Binder substitutions against a bacterial acetyltransferase

The target is an acetyltransferase from Pseudomonadota, or possibly one domain of it.

Target sequence: MFSEEILIYPTDVHAIYNNETKELLNEAKPIIIGNHVWCGRRVSVLKGSNIADNSVIGMGSMVIGKFNSPNVIIAGSPAKIIKSNINWDRRNPFYWKYMKNVNSNIS

Starting binder, the first baseline: SPSPEQEALFEEYFHLSLFVLAPYAEETKKISNEQFFDLVFLIMMEWHKMGLGASEEELTAAGDKIAKEFLAKHQ

Here is the predicted structure of the unmutated complex.
Amino acid sequence: MFSEEILIYPTDVHAIYNNETKELLNEAKPIIIGNHVWCGRRVSVLKGSNIADNSVIGMGSMVIGKFNSPNVIIAGSPAKIIKSNINWDRRNPFYWKYMKNVNSNIS
Amino acid sequence: SPSPEQEALFEEYFHLSLFVLAPYAEETKKISNEQFFDLVFLIMMEWHKMGLGASEEELTAAGDKIAKEFLAKHQ
């Protein structure tokens, strides 16, 4: 599940070569995103990155590298694991607790 | 039922709270999942009280203060 302004870059925009050997330095690398990944706005996922199943990505994160562990929350630029072993569903008790509190704020 | 606007605000605040907590990753890994989501809830409720006129900078500053205080208590 992806919010607006999510950028996925399996390649760099421009080719980068070693000036002496003429070897291409920035070849495309696949991005692998598992099932049930919940991604905030303004997340960038760069080439060669993995995001495993059931993971949550905080707003504005830059995902560089392989996050092969499922059920994690990652955030930051560059992204890092901030919580492991999470069982997140979008409409879970936390979601409903929030909705009750914002709707019952009458006094 | 929550309105589309309430759904969008929940999603925005939830993911923004994770951004706010990113600098505290070492600490957040040490607390329980229950404590972690209690912290997220506290931050999101503060943002709700601040209202829709608060800038992202104001929200992140308020969330950062809450994170520091909470994590200091739960070490």

All structures and outcomes here come from computation, not from experiment.

What happens when the binder has isoleucine in place of Phe14 and leucine in place of Ala25?

Prediction: The modelled interface deteriorates. Ile14 keeps target Trp38 and Phe94 and adds Trp88, while Leu25 still meets target Lys80 and Ile82. However, binder Leu18 and Lys29 both lose target Ile82, perhaps because the larger leucine crowds that patch.

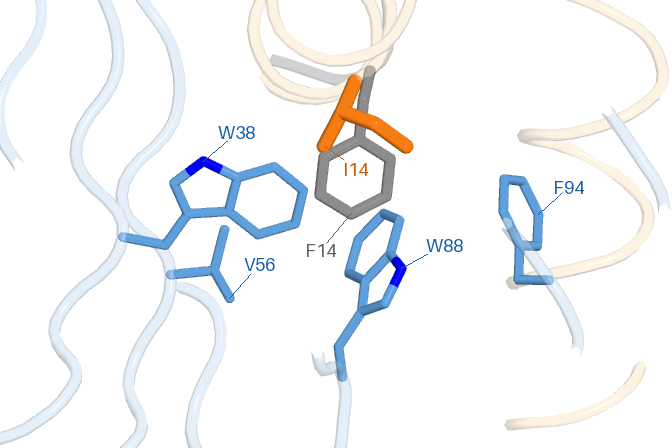
Isoleucine (orange) in place of binder Phe14 (gray), with target Trp38, Val56, Trp88 and Phe94 (blue). Each close-up shows one of several predicted models, with close polar atoms joined by dashes; only those that persist from model to model count as bonds in the text.

How does a design fare with alanine in place of Leu9 and leucine in place of Phe10?

Prediction: Predicted affinity falls sharply, and the model finds no reliable pose. Leu9 only grazes the target, whereas Phe10 lies against target Phe94, Tyr95, Tyr98 and Met99. Losing a ring from this aromatic cluster is the likelier cause.

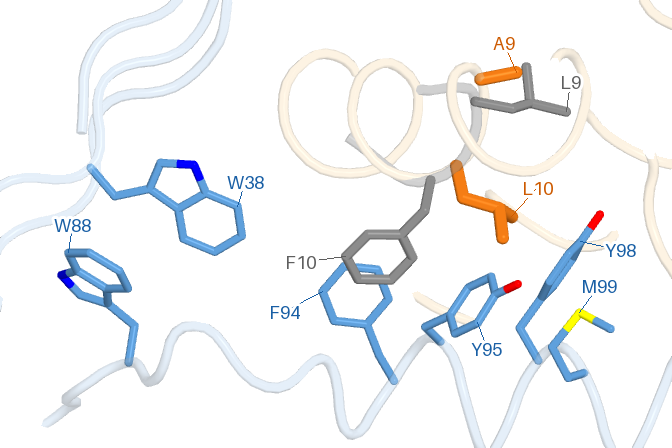
The Leu9 and Phe10 substitutions, with target Phe94, Tyr95, Tyr98 and Met99.

What follows from valine in place of Ala25 and alanine in place of Met44?

Prediction: The design is far less likely to bind, by the model, and its placement is uncertain. Alanine is probably too short to replace Met44 against target Phe94 and Tyr98, and branched valine may fit poorly beside target Lys80 and Ile82.

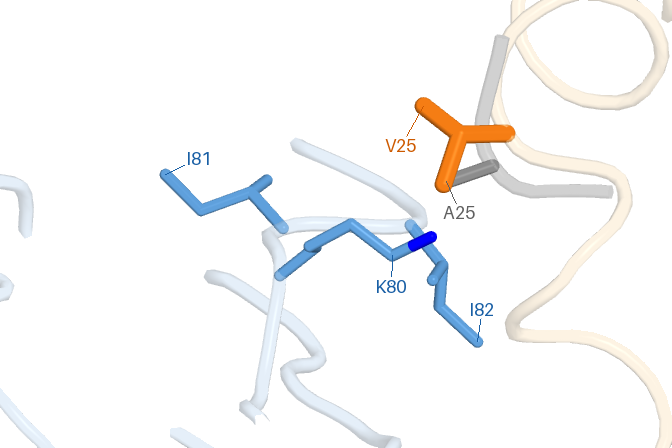
Valine in place of Ala25, with target Lys80, Ile81 and Ile82.

What about tryptophan in place of Phe10 and tyrosine in place of Met44?

Prediction: A much weaker binder is expected, with no dependable pose. Both original residues touch target Phe94 and Tyr98, so two bulkier side chains may overfill a shared space.

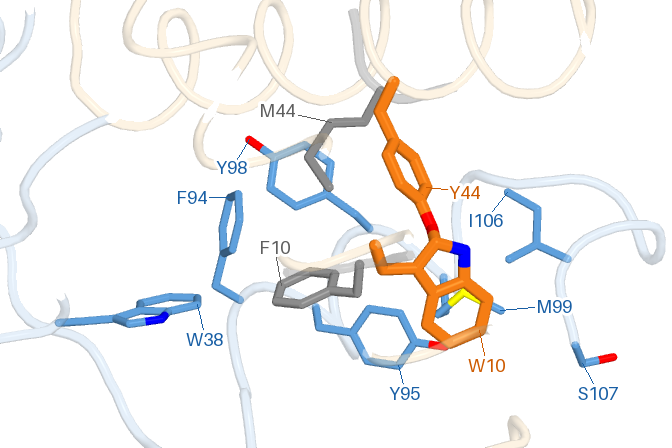
The Phe10 and Met44 substitutions, with target Phe94, Tyr95, Tyr98 and Met99.

What is the effect of proline in place of Phe36 and glutamine in place of Phe37?

Prediction: Predicted affinity decreases. Pro36 keeps target Lys83 but gives up Ile73 and Ile82, and Gln37 trades target Ile86 and Phe94 for Trp88. Less hydrophobic surface is probably buried, and proline may also disturb the binder's third helix.

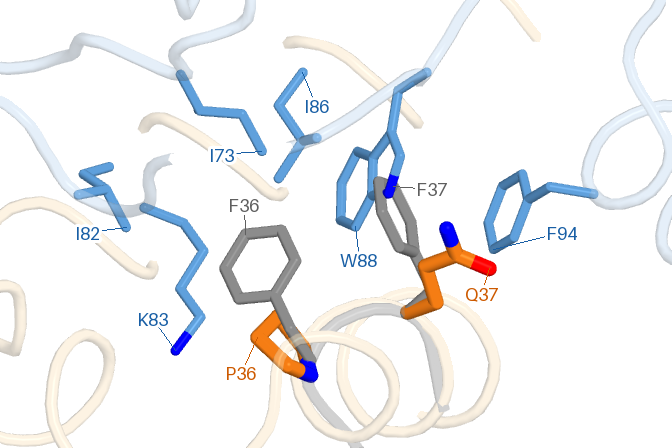
The Phe36 and Phe37 substitutions, with target Ile73, Ile82, Ile86 and Phe94.

How does the binder respond to leucine in place of His15 and valine in place of Thr28?

Prediction: The modelled interface is about as good as before. Leu15 loses target Cys39 and Gly58 but retains Trp38, Gly40 and the backbone hydrogen bond with Met59. Val28, lacking a hydroxyl, drops the hydrogen bond to target Ile82's backbone but rests against Lys83. The baseline stays.

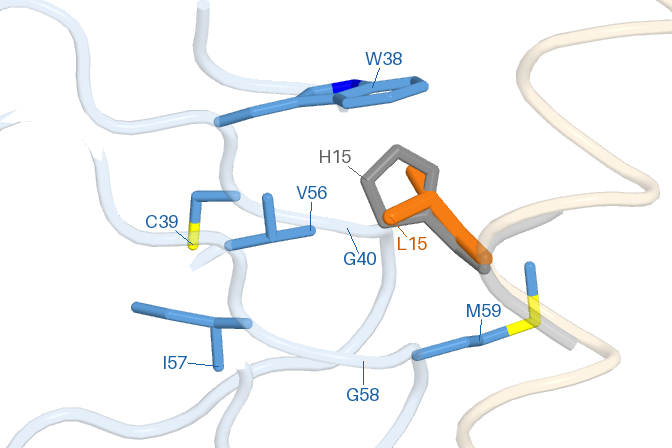
Leucine in place of His15, with target Trp38, Cys39, Gly40, Gly58 and Met59.

What if leucine in place of His15 comes with glycine in place of Phe19?

Prediction: Predicted affinity rises, and this design becomes the baseline. Leu15 makes the same contacts as in the previous design. Phe19 leans on target Met59, whereas Gly19 hardly reaches the target. Binder Leu18 gains target Val56, and binder Lys29 gains a backbone hydrogen bond to target Lys83. Removing the ring may let the helix settle more snugly, though glycine is never tested alone.

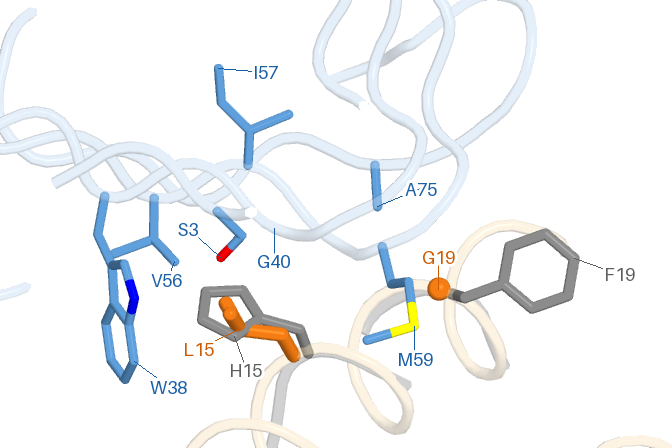
The His15 and Phe19 substitutions, with target Trp38, Gly40, Val56, Met59 and Ala75.

What comes of isoleucine in place of both Lys29 and Met44?

Prediction: The modelled interface deteriorates greatly. Ile29 preserves the backbone bond to target Lys83, but Ile44 loses target Phe94 and Tyr98. Binder Phe10 also loses Phe94, and binder Glu7 loses its links to target Arg91 and Tyr95. Methionine's flexible reach may help hold this whole region together.

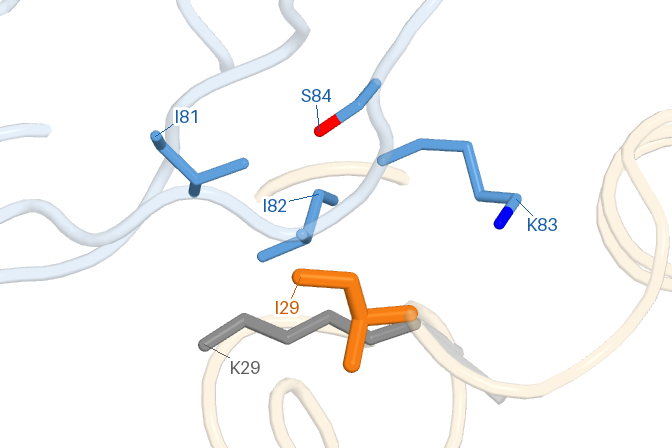
Isoleucine in place of Lys29, with target Ile81, Ile82, Lys83 and Ser84.

How do leucine in place of Ala25 and methionine in place of Phe36 compare with the baseline?

Prediction: Binding becomes far less likely, by the model, which cannot place the binder reliably. Ala25 and Phe36 both touch target Ile82, so enlarging one while removing the other's ring may spoil the fit around it.

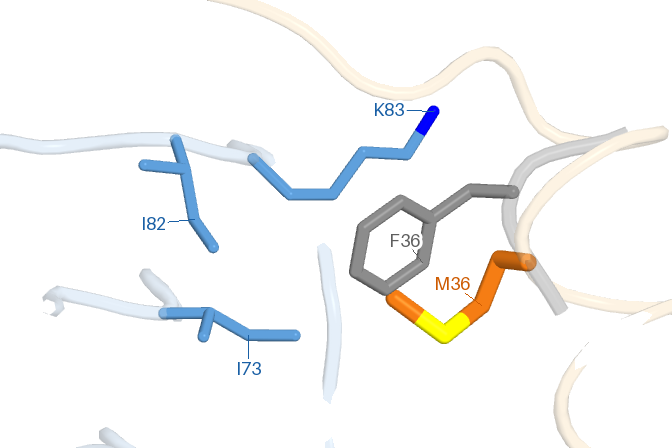
Methionine in place of Phe36, with target Ile73, Ile82 and Lys83.

What happens with leucine in place of Phe41 and tryptophan in place of Glu56?

Prediction: Predicted affinity decreases steeply, and no convincing pose emerges. Phe41 lies against target Phe94, Lys97 and Asn101, a surface leucine may cover less well. Neutral tryptophan cannot reproduce Glu56's salt bridge with target Arg42. Either loss could matter.

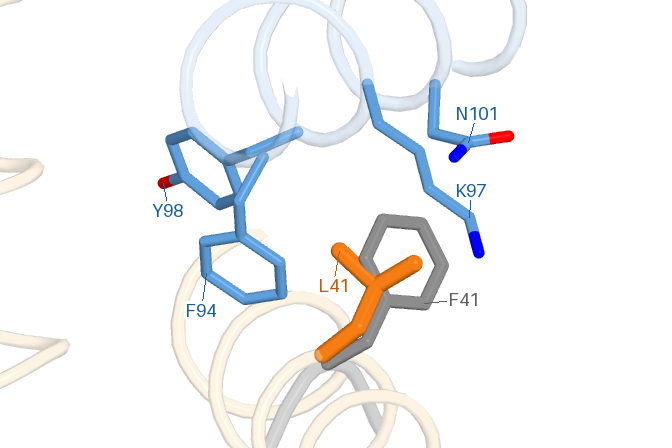
Leucine in place of Phe41, with target Phe94, Lys97, Tyr98 and Asn101.

What about phenylalanine in place of Leu18 and methionine in place of Asp38?

Prediction: This design is expected to be a weaker binder. Phe18 meets the same target residues as leucine (Val56, Gly58, Ile73 and Ile82), and binder position 38 still only brushes target Lys97. The contacts do not explain the decline.

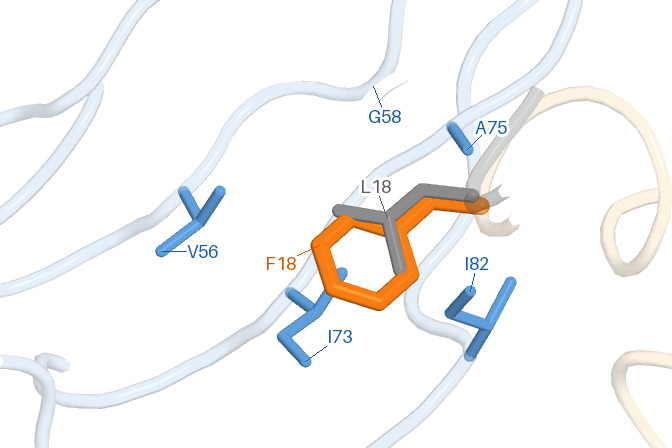
Phenylalanine in place of Leu18, with target Val56, Gly58, Ile73 and Ile82.

How does the binder fare with glutamine in place of Phe10 and aspartate in place of Glu12?

Prediction: Predicted affinity falls a long way, leaving no trustworthy pose. Polar glutamine probably suits the target's aromatic cluster poorly. Aspartate keeps Glu12's charge but is one carbon shorter, which may strain the salt bridge with target Arg41.

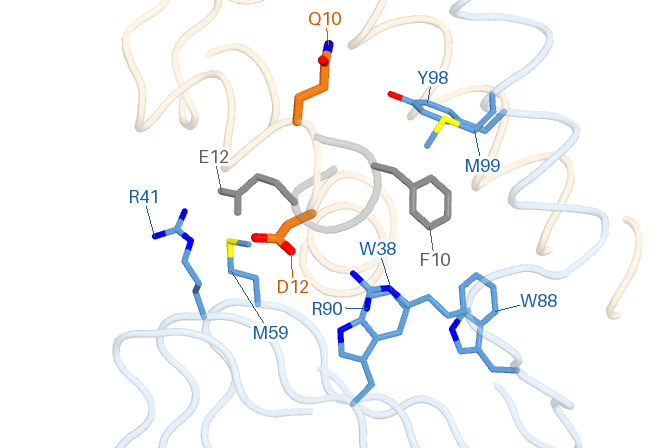
The Phe10 and Glu12 substitutions laid onto the baseline's pose, with target Arg41, Met59, Trp88, Tyr98 and Met99.

What follows from arginine in place of Glu7 and isoleucine in place of Leu15?

Prediction: The modelled interface deteriorates markedly. Ile15 keeps leucine's contacts and adds target Gly58. Arg7 touches target Tyr95 and bonds to the backbone of Arg90, but Glu7's salt bridge with target Arg91 and hydrogen bond to Tyr95 are gone. Reversing the charge beside two arginines is the more plausible cause.

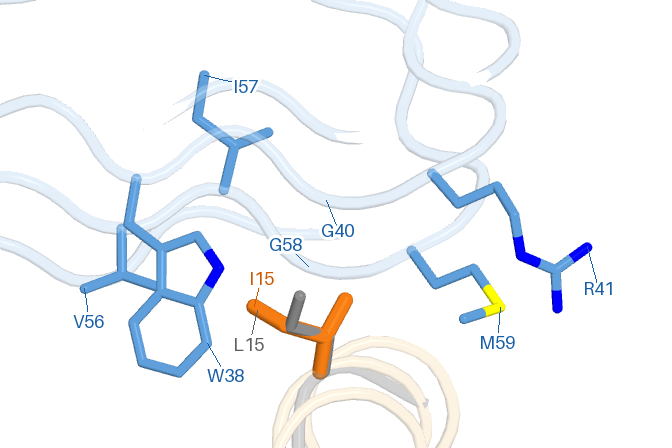
Isoleucine in place of Leu15, with target Trp38, Gly40, Gly58 and Met59.

What is the effect of isoleucine in place of Phe36 and tyrosine in place of Phe41?

Prediction: A far weaker binder is expected. Tyr41 keeps target Phe94 and Lys97 and hydrogen-bonds to Asn101, but Ile36 loses target Ile73 and Ile82. Binder Leu18 also loses Ile82, and binder Phe37 loses target Ile86. One added hydrogen bond apparently cannot offset the lost hydrophobic packing.

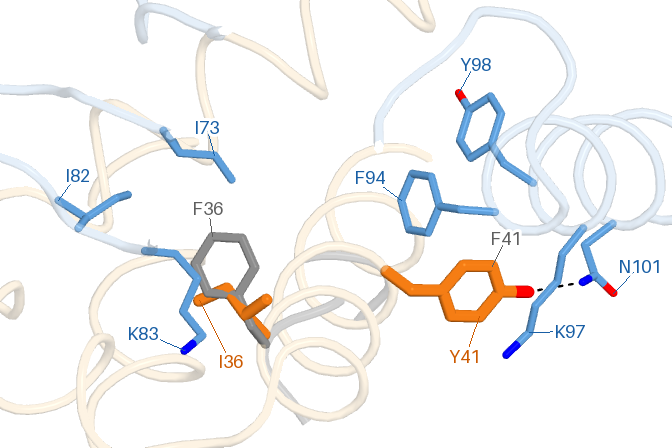
The Phe36 and Phe41 substitutions, with target Ile73, Ile82, Phe94, Lys97 and Asn101.

What comes of valine in place of Phe10 and lysine in place of Leu16?

Prediction: By the model, the design is much less likely to bind, and its pose is unresolved. Valine probably cannot span the aromatic cluster as Phe10 does, and lysine brings a charge to where Leu16 covers the target's nonpolar Met59.

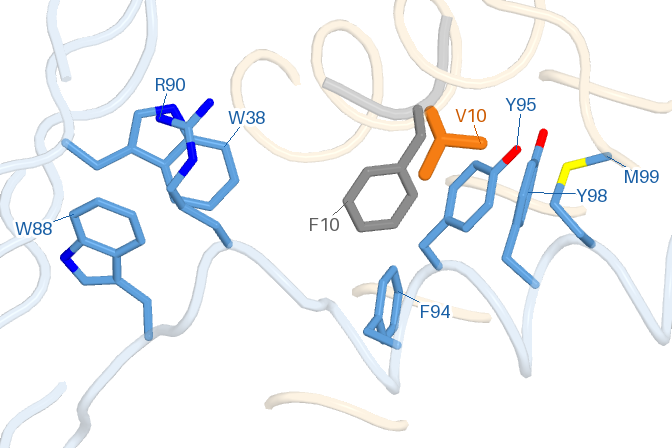
Valine in place of Phe10, with target Trp88, Phe94, Tyr95, Tyr98 and Met99.

How does the binder respond to valine in place of Phe14 and aspartate in place of Lys29?

Prediction: Predicted affinity increases, and both substitutions enter the baseline. Val14 keeps target Trp38 and Trp88 but loses Phe94. Lys29 offers only a backbone bond to target Lys83, whereas Asp29 nestles against Ile82 and Lys83, pairs backbones with Ile82, and hydrogen-bonds to Ser84's side chain and backbone. Binder Phe36 gains target Ile86, and binder Val40 gains target Trp88. The new polar network plausibly helps, although valine may contribute too.

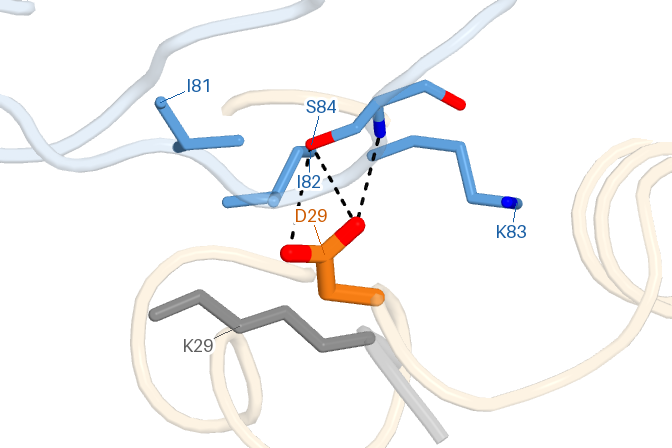
Aspartate in place of Lys29, with target Ile81, Ile82, Lys83 and Ser84.

What happens with arginine in place of Ala22 and methionine in place of Phe36?

Prediction: The design is less likely to bind, by the model. Ala22 touches only target Ala75, while Arg22 also reaches Gly76 and Lys80 and bonds to the backbones of Ala75 and Pro78. Met36 retains target Ile82, Lys83 and Ile86 but loses Ile73. That loss, or the cost of pinning down a flexible arginine, may outweigh the gains.

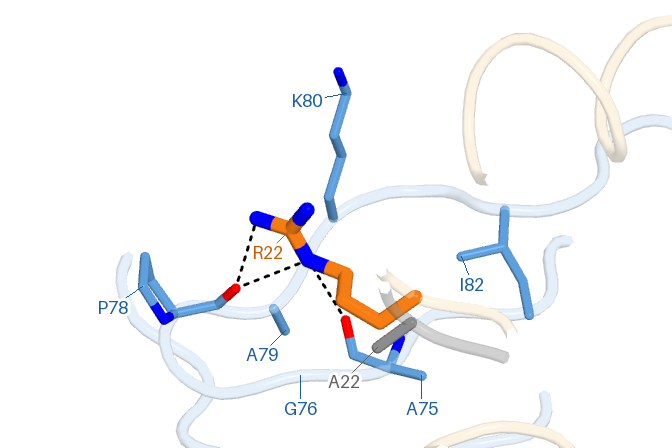
Arginine in place of Ala22, with target Ala75, Gly76, Pro78 and Lys80.

The best design overall carries Val14, Leu15, Gly19 and Asp29. Its interface is modelled with confidence, and it is expected to be a much stronger binder than the starting design.

Final binder: SPSPEQEALFEEYVLLSLGVLAPYAEETDKISNEQFFDLVFLIMMEWHKMGLGASEEELTAAGDKIAKEFLAKHQ

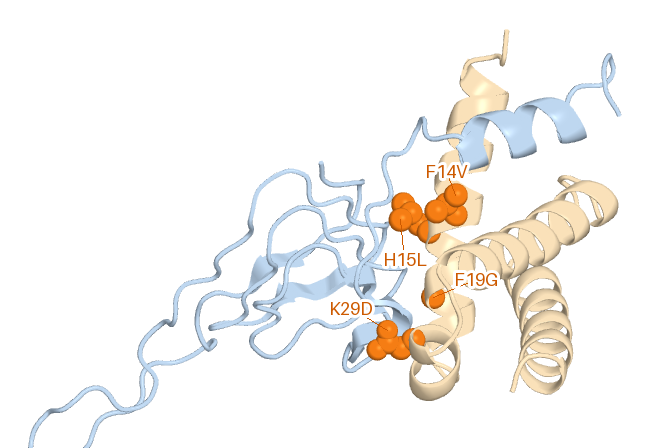
The final complex, with the target pale blue, the binder pale orange and the substituted side chains as orange spheres.

Because substitutions come in pairs, individual preferences remain inferences. The predictions favor binder Phe10, Phe41 and Met44 against the target's aromatic surface around Phe94 and Tyr98, and binder Leu18, Phe36 and Phe37 over target Ile73, Ile82 and Ile86. They favor modest aliphatic side chains at binder positions 14 and 15 beside target Trp38, glycine at 19 and alanine at 25. On the polar side, they favor binder Asp29 bonding to target Ser84, and binder Glu7, Glu12 and Glu56 facing target Arg91, Arg41 and Arg42.

By the same predictions, the things to avoid are replacing binder Phe10, Phe36, Phe41 or Met44, even with another hydrophobic residue, enlarging Ala25, reversing the charge of Glu7, and trading hydrophobic packing for extra hydrogen bonds.